# Fitting a nanobody to a GIY-YIG domain

The target is a bacterial protein containing a GIY-YIG catalytic domain, a fold found in many enzymes that cut DNA.

Target sequence: MIVKAIELRNKENLQKIKKVPGYYKWWAKRTELDIILTELNVKFDDVKSSIETKSGMFCIYVGIAVKESIRDRLNWHVNDKHTESSVKYGTLSTLRQSIASIVAHNQYDKEATDNFIDKLEVEYFFNDNPIKSTDAKNELTDIEKQLLQEHLRVLNIRDNNHPCAKEIKKELKRLRKISKNTAIA

Starting nanobody: EVQLVESGGGLVQPGGSLTLSCAASGSISGFLRMAWYRQAPGKKRELVAGILPYGFTKYMDSVKGRFTISRDNAKNSVYLQMNSLRAEDTAVYYCTAASEIPTESRLVTYWGQGTLVTVSS

Predicted starting complex, target first:
């Protein structure tokens, strides 16, 4: 299932998503991808063969939900608040930290972050088979490793060991540090 | 409908070798992670080895250097070569394979029915 991220601001739509483990992919149109790449000093032609492409969309971010659910993780990414505490202590959604840093250079800028996220699409896969211990965790963490190895995910930092990711991560980390210390607007 | 069929289990002497095979039946576009689990009488089921489509493998500590997992992506098959078998390797071995079902927004992990491996003199 692929849904427009803006639709998940509606509580009814969010509640249709099961509270189960799984993984998700975030998709961007070329326009939004170009904004990310330009800010990270990356040419599209240098990385286009490494980025997962589907129906004219480009996958920019992946994640798993093991202890928390797909619903909880998607709610966190779409609807998290940019409070002084969440920015200062780094508890803001990891996707929102990166997007705010790229589009606004300011992790307090919820509006700019929302405007960019609203143009994205999200694809999710429920893992609702019975899993009786650390086996579920092992399976999903292995699948996350595969997702990060197979394609360049330009917004993933943690556990992203894709060959093209090193300089991208370095620049994204730099922007996140700068944008975290910006004065509240 | 996907079914996983294990084969290759049986009785073997300590120090012997067995190769377990698992083939998927049914129409699928391919598997993500594949793995072997085992369960000895009175014990919890445990991951023995796992393998990703690009070849990354992992093993439980007690089988490292003795067991080798491999897969044939074209045949949707996974194998476990078991060498230097010990009595404590006696268990029912289960094949698993994970697949996406995008139309259902699901990641499904299929399980075989199991094949018995007995290591005894």
């Amino acid at each position: 299932m692929i849904v427009k991220a803006i639709e998940l601001r509606n509580k009814e739509n969010l509640q249709k998503i099961k509270k189960v483990p799984g993984y998700y992919k975030w998709w961007a149109k070329r326009t939004e991808l170009d904004i990310i790449l330009t800010e990270l000093n990356v040419k599209f032609d240098d990385v286009k063969s490494s980025i997962e492409t589907k129906s004219g969309m480009f996958c920019i971010y992946v994640g798993i939900a093991v202890k928390e659910s797909i619903r909880d993780r998607l709610n966190w990414h779409v609807n998290d608040k940019h409070t002084e505490s969440s920015v200062k202590y780094g508890t803001l959604s990891t996707l929102r930290q990166s997007i705010a840093s790229i589009v606004a250079h300011n992790q307090y800028d919820k509006e700019a972050t929302d405007n960019f996220i609203d143009k994205l699409e999200v694809e999710y896969f429920f893992n609702d088979n019975p899993i009786k211990s650390t086996d579920a965790k092992n399976e999903l963490t292995d699948i996350e490793k595969q997702l990060l190895q197979e394609h360049l995910r330009v917004l993933n930092i943690r556990d992203n060991n894709h060959p093209c990711a090193k300089e991208i991560k370095k620049e994204l980390k730099r922007l996140r540090k700068i944008s975290k210390n910006t004065a509240i607007a | 409908e996907v079914q996983l069929v294990e084969s290759g289990g049986g009785l073997v002497q300590p120090g012997g070798s067995l190769t377990l095979s698992c083939a998927a039946s049914g129409s699928i576009s391919g598997f993500l992670r594949m793995a072997w689990y085992r369960q000895a009488p009175g014990k919890k089921r445990e991951l023995v080895a796992g393998i990703l489509p690009y070849g990354f493998t992992k093993y439980m500590d007690s089988v490292k250097g003795r067991f080798t997992i491999s897969r044939d992506n074209a045949k949707n098959s996974v194998y476990l070569q078991m060498n230097s078998l010990r009595a404590e390797d006696t268990a029912v071995y289960y094949c698993t394979a994970a697949s996406e079902i995008p139309t259902e927004s699901r990641l499904v992990t299929y399980w075989g029915q199991g094949t018995l491996v007995t290591v005894s003199s």

The site on the target combines a helix spanning Asn138 to Glu150, a strand surface bearing Tyr23 and Phe125, and the loop between them. The nanobody's CDR1 and CDR2 loops face the helix, while CDR3 lies along the strand. Numbering is sequential along each chain and follows no antibody scheme.

Each round mutates the running best and is compared with it. However plausible they look, all the structures and binding effects here are computed, and none is measured.

## The aromatic patch and the helix

Round 1 makes E100V in CDR3, where Glu100 rests against the target's Tyr23 and Phe125 and hydrogen-bonds to Tyr23. The variant is expected to be a much stronger binder and becomes the running best. Val100 gives up the hydrogen bond but still touches both rings. This aromatic patch probably suits a nonpolar side chain better than a carboxylate, which is costly to pull out of water.

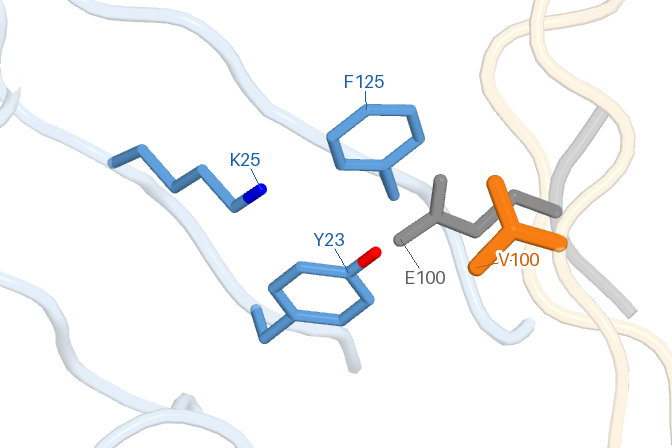
E100V beside Tyr23 and Phe125, with the old side chain gray, the new one orange and target residues blue. The close-ups each come from a single predicted structure, whose polar contacts are dashed; a bond that most other predictions lack is treated as absent in the text.

Round 2 tries K58R in CDR2, replacing a lysine that forms a salt bridge with the target's Asp142. Predicted binding is about the same, so Lys58 stays. Arginine keeps the bridge and reaches the target's Asn138, but it also approaches the positive Lys145, which may cancel any gain.

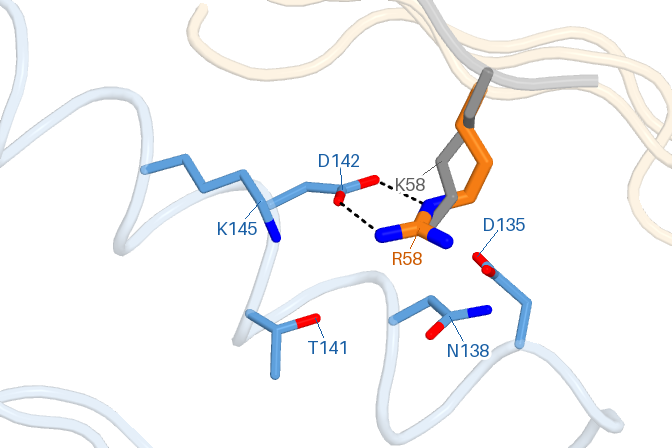
K58R with the target's Asn138, Asp142 and Lys145.

Round 3 combines R33S, Y54V and S99A. In CDR1, Arg33 lies against the target's Glu139 and pairs with Asp142. Tyr54 in CDR2 covers the target's Gln146 and Gln149, while Ser99 in CDR3 has no lasting contact. The result is expected to be a weaker binder and is dropped. Ser33 only grazes the target's Ile143, Val54 retains both glutamines, and Ala99 remains uninvolved. The lost salt bridge is the likeliest cause, though the mutations are not separated.

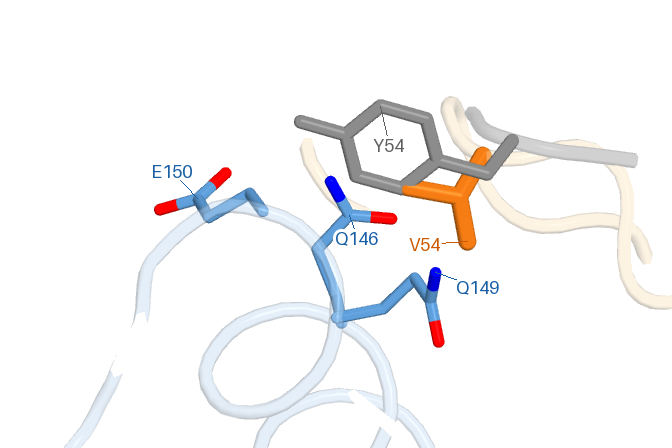
Y54V with the target's Gln146, Gln149 and Glu150.

Round 4 pairs A98L with V100E in CDR3. Ala98 just brushes the target's Glu139 and Ile143, and Val100 sits on the aromatic patch. A weaker binder is expected, and neither mutation is kept. Leu98 makes fuller contact with the same helix residues, while Glu100 regains its hydrogen bond to Tyr23. Given round 1, the returning charge probably outweighs anything the leucine adds.

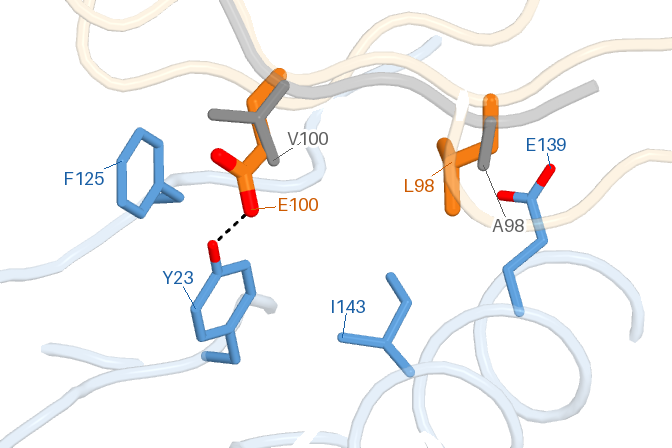
V100E and A98L with the target's Tyr23, Phe125, Glu139 and Ile143.

Round 5 makes R33N alone, changing the arginine that faces the target's Glu139 and Asp142. This variant is expected to be a far weaker binder, and it has no reliable predicted placement on the target. Asparagine is short and neutral, so it presumably offers this acidic stretch neither the reach nor the charge of arginine.

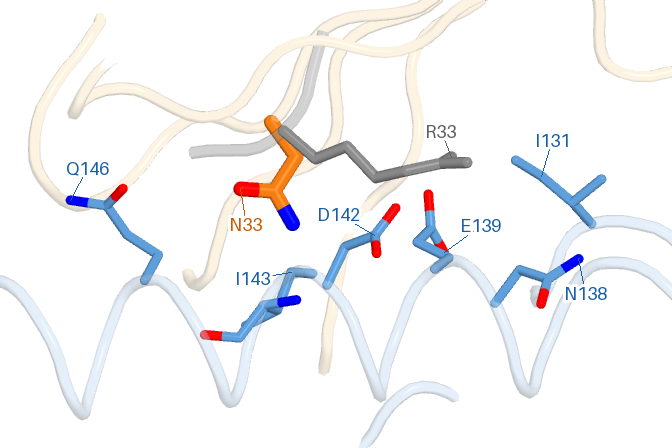
R33N, laid onto the earlier design's pose, near the target's Glu139 and Asp142.

Round 6 brings together R33H, P53T and S105L. Besides the Arg33 salt bridge, these involve Pro53, which touches the target's Gln146, and Ser105, which hydrogen-bonds to the target backbone at Met1 and Phe126. The expectation is a much weaker binder, so the running best stands. The modelled complex is too uncertain to read, but losing either the charge or the serine hydroxyl could contribute.

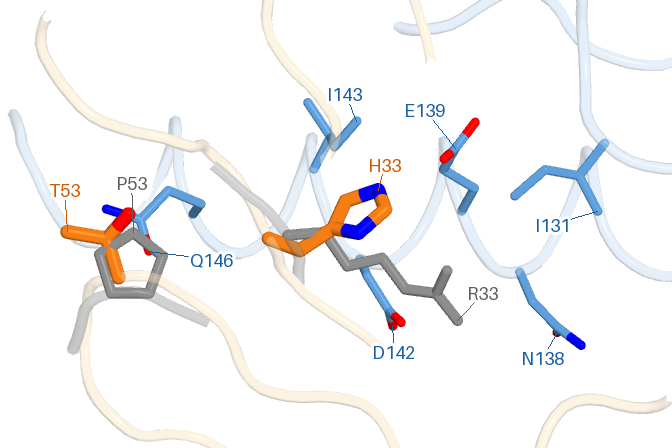
R33H and P53T, laid onto the earlier design's pose, near the target's Glu139, Asp142 and Gln146.

## The connecting loop and the CDR2 rim

Round 7 tests T109Y in CDR3. Thr109 nestles against the target's Ile131 and hydrogen-bonds to Glu139. With tyrosine, the nanobody is expected to be a far weaker binder. No dependable binding arrangement emerges, perhaps because the ring is too large for a space that suits threonine.

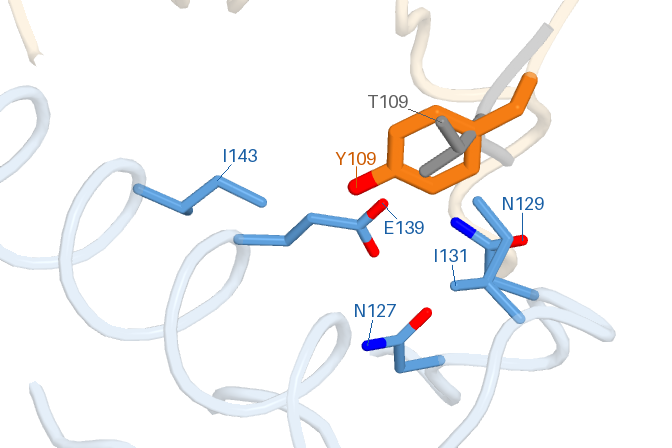
T109Y with the target's Asn129, Ile131 and Glu139.

Round 8 makes Y54I, replacing the ring that lies over the target's Gln146 and Gln149. Expected binding is essentially unchanged, and Tyr54 stays. Ile54 touches both glutamines, with a backbone hydrogen bond to Gln146, which suggests that this position does not need an aromatic side chain.

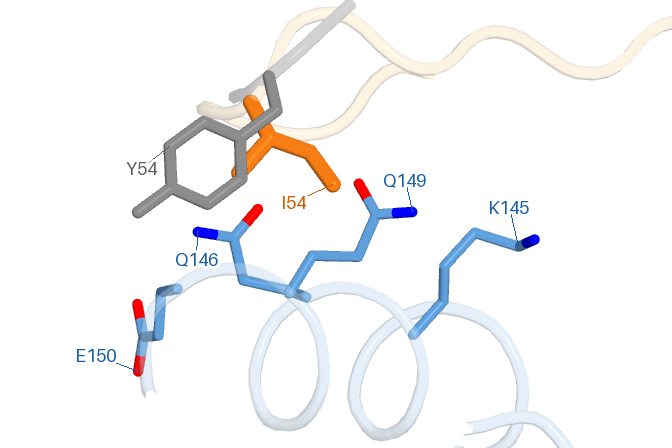
Y54I with the target's Lys145, Gln146, Gln149 and Glu150.

Round 9 introduces R106W in CDR3, where Arg106 forms a salt bridge with Asp128 in the target's loop. A much weaker binder is expected, with no trustworthy model of its contacts. Tryptophan cannot replace the charge pairing, and its bulk may also be hard to accommodate.

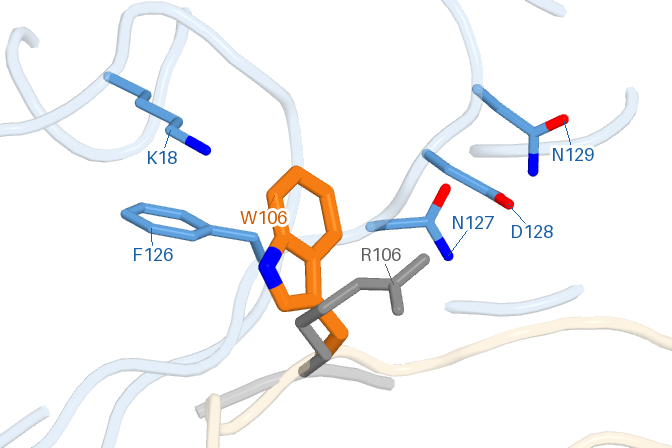
R106W with the target's Lys18, Phe126 and Asp128.

Round 10 tries F56Y in CDR2, where Phe56 leans on the target's Lys145. The variant is expected to bind about as well as the running best and is not adopted. Tyr56 makes the same contact, so its extra hydroxyl seems to add little.

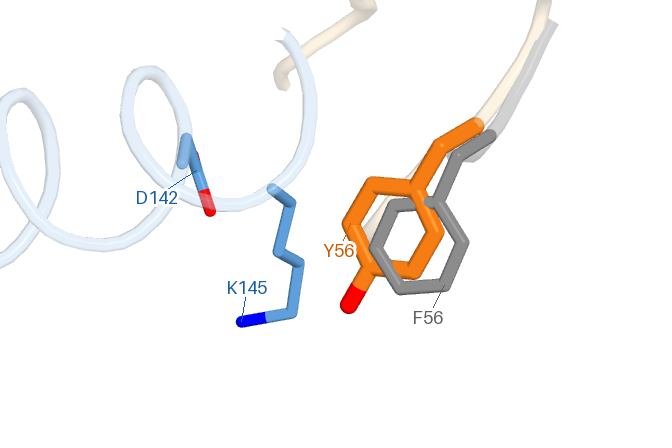
F56Y with the target's Asp142 and Lys145.

## The strand surface and its neighbors

Round 11 combines P53A and V100P. Pro53 meets the target's Gln146, and Val100 touches Tyr23 and Phe125. This design is expected to be a stronger binder and takes over as the running best. Ala53 makes a backbone hydrogen bond to Gln146, and Pro100 rests on Phe125. Alanine may let CDR2 settle against the helix, while proline may stiffen CDR3 and keep the contact nonpolar. Either or both could account for the gain.

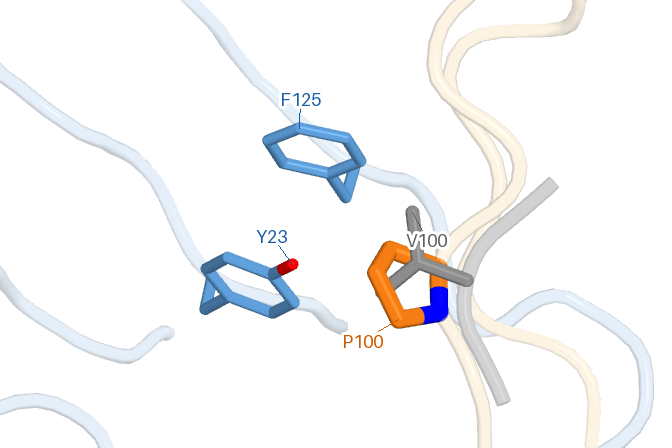
V100P with the target's Tyr23 and Phe125.

Round 12 pairs R33H with L107F. Arg33 bridges to the target's Asp142, while Leu107 in CDR3 sits among the target's Tyr23, Asn127 and Ile143. The pair is expected to make a far weaker binder and is discarded. Phe107 spreads onto further target residues, including Phe125 and Leu140, but His33 offers Asp142 a hydrogen bond in place of the salt bridge. The added contact may fail to repay the lost charge, or the larger ring may itself crowd the site.

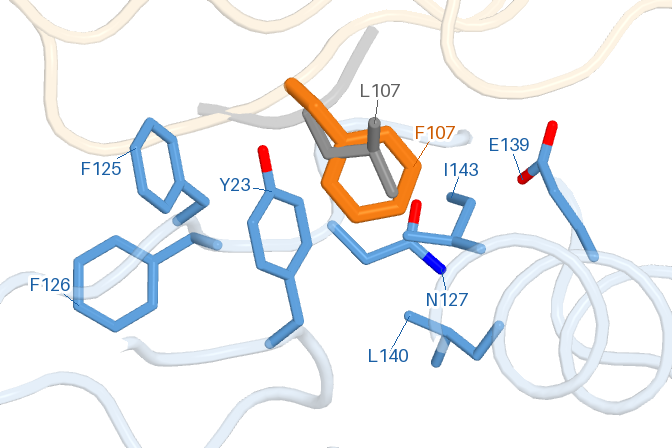
L107F with the target's Tyr23, Phe125, Asn127, Leu140 and Ile143.

## Along the helix and into the loop

Round 13 makes Y54V, F56A and K58R, all in CDR2. On the target helix, Tyr54 touches Lys145, Gln146 and Gln149, Phe56 touches Lys145, and Lys58 pairs with Asp142. A stronger binder is expected, and all three mutations enter the running best.

Val54 now reaches the target's Glu150, Ala56 scarcely meets the helix, and Arg58 adds Asn138 while keeping the salt bridge. The nanobody framework also gains loop contacts, including a backbone hydrogen bond from its Arg45 to the target's Thr134. Trimming the rings may let the nanobody sit differently. K58R alone made no clear difference earlier, and no single mutation can be credited here.

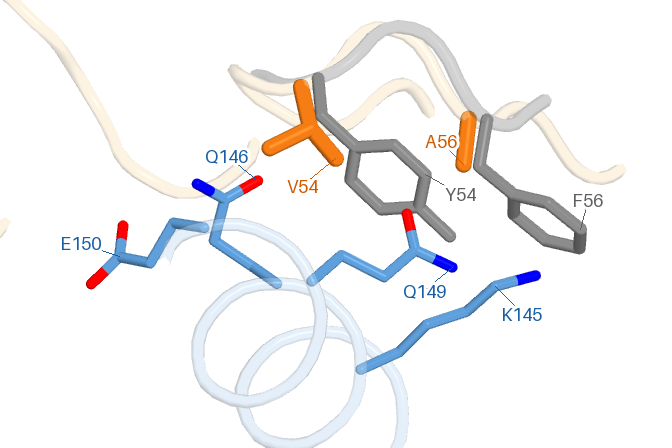
Y54V and F56A with the target's Lys145, Gln146, Gln149 and Glu150.

Round 14 tests R33K. Arg33 now touches the target's Glu139, Asp142 and Ile143. The lysine version is expected to be a comparable binder, so arginine stays. Lys33 covers less of the helix but preserves the salt bridge to Asp142, suggesting that a long, positive side chain is what matters most here.

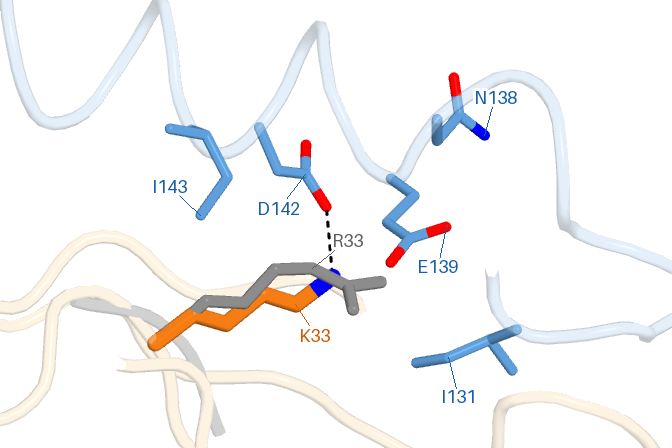
R33K with the target's Glu139, Asp142 and Ile143.

Round 15 combines L32G, S105T and R106Y. Leu32 in CDR1 lies on the target's Ile143 and Gln146, Ser105 bonds to the backbone of Met1 and Phe126, and Arg106 pairs with Asp128. The result is expected to be a much weaker binder and cannot be placed with confidence. Losing Arg106 echoes round 9, though removing the leucine or adding a branch at position 105 may also hurt.

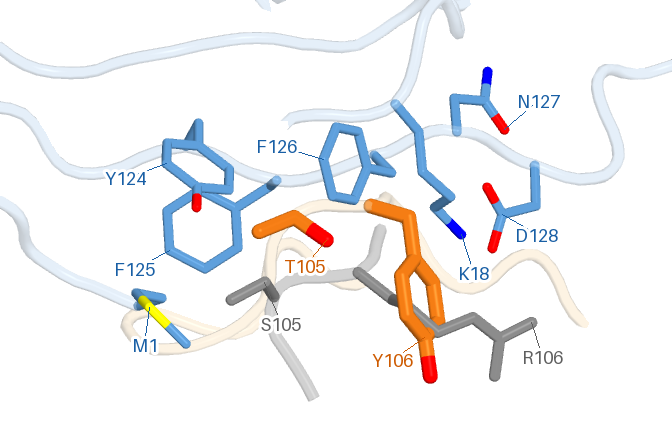
S105T and R106Y, laid onto the earlier design's pose, near the target's Met1, Phe126 and Asp128.

Round 16 makes L52E and A56Y in CDR2. Leu52 spans the target's Asp142, Lys145 and Gln146, while Ala56 only skims Lys145 and Gln149. A far weaker binder is expected. Tyr56 rests on Lys145, but Glu52 puts a negative charge beside Asp142. Since tyrosine at position 56 was tolerated in round 10, charge repulsion is the likelier explanation.

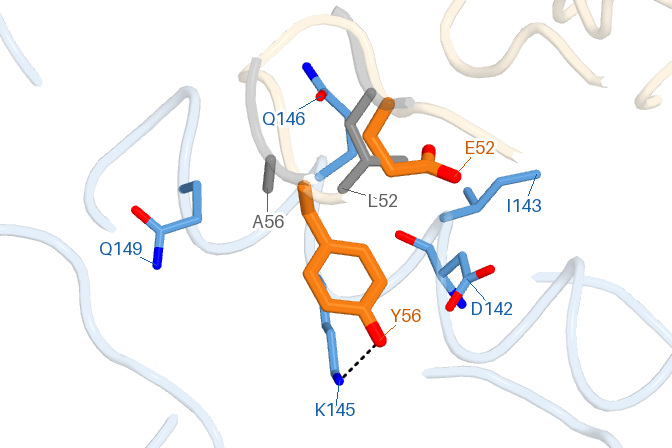
L52E and A56Y with the target's Asp142, Lys145 and Gln146.

Round 17 tries L32D, A53T and R58Q. Leu32 contacts the target's Ile143 and Gln146, Ala53 has a backbone hydrogen bond to Gln146, and Arg58 bridges to Asp142. This combination is expected to be a much weaker binder, and its position on the target is uncertain. Adding a negative charge and removing a positive one probably suits the acidic helix poorly, though the individual effects are unknown.

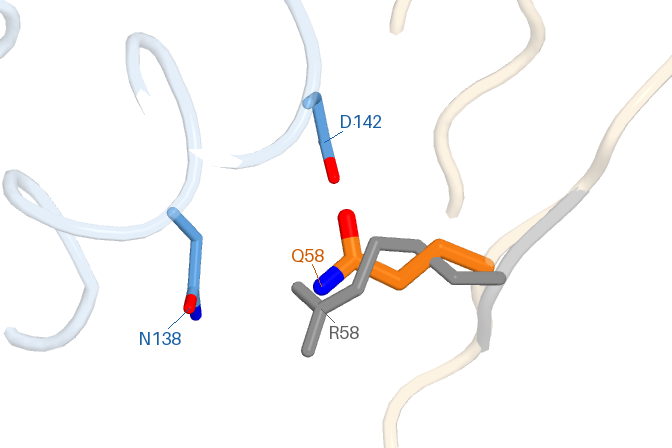
R58Q, laid onto the earlier design's pose, near the target's Asn138 and Asp142.

Round 18 pairs R33S with L52N, changing residues that both touch the target's Asp142, the arginine through a salt bridge. The variant is expected to be a far weaker binder. Ser33 hardly reaches the helix, while Asn52 hydrogen-bonds to the backbone of Asp142 and no longer lies against Lys145. The new bond apparently cannot make up for the lost charge and nonpolar contact.

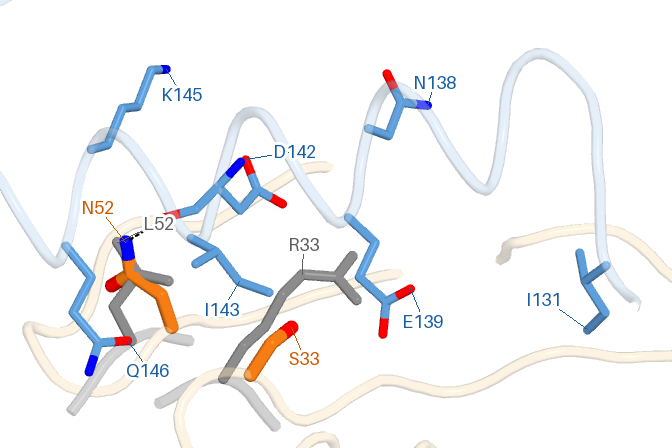
R33S and L52N with the target's Glu139, Asp142, Lys145 and Gln146.

## The whole interface

The best design overall comes from round 13. It differs from the start by P53A, Y54V, F56A, K58R and E100P, and is expected to be a much stronger binder than that starting nanobody.

Final sequence: EVQLVESGGGLVQPGGSLTLSCAASGSISGFLRMAWYRQAPGKKRELVAGILAVGATRYMDSVKGRFTISRDNAKNSVYLQMNSLRAEDTAVYYCTAASPIPTESRLVTYWGQGTLVTVSS

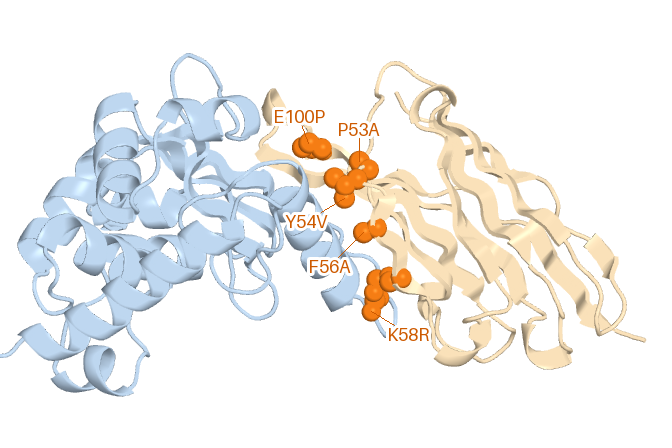
The final complex, with the target pale blue, the nanobody pale orange and side chains that differ from the start as orange spheres.

The predictions favor a binder that meets this target's acidic residues with long, positive side chains. That means arginine or lysine at binder positions 33 and 58, facing Asp142, and arginine at 106, facing Asp128.

They also favor modest nonpolar side chains: valine or proline at binder position 100 against the target's Phe125, with leucines retained at 32, 52 and 107. The binder's small Ser105 and Thr109 supply hydrogen bonds, while the CDR3 backbone pairs with the target's Phe126. Binder positions 54 and 56 are more forgiving, and the best combination has small residues there and at 53.

The changes to avoid, by these predictions, are removing the positive charge at binder position 33 or 106, placing glutamate at 100, and putting a bulky ring at 109. Acidic residues at 32 and 52 also look unfavorable, although they appear only alongside other mutations.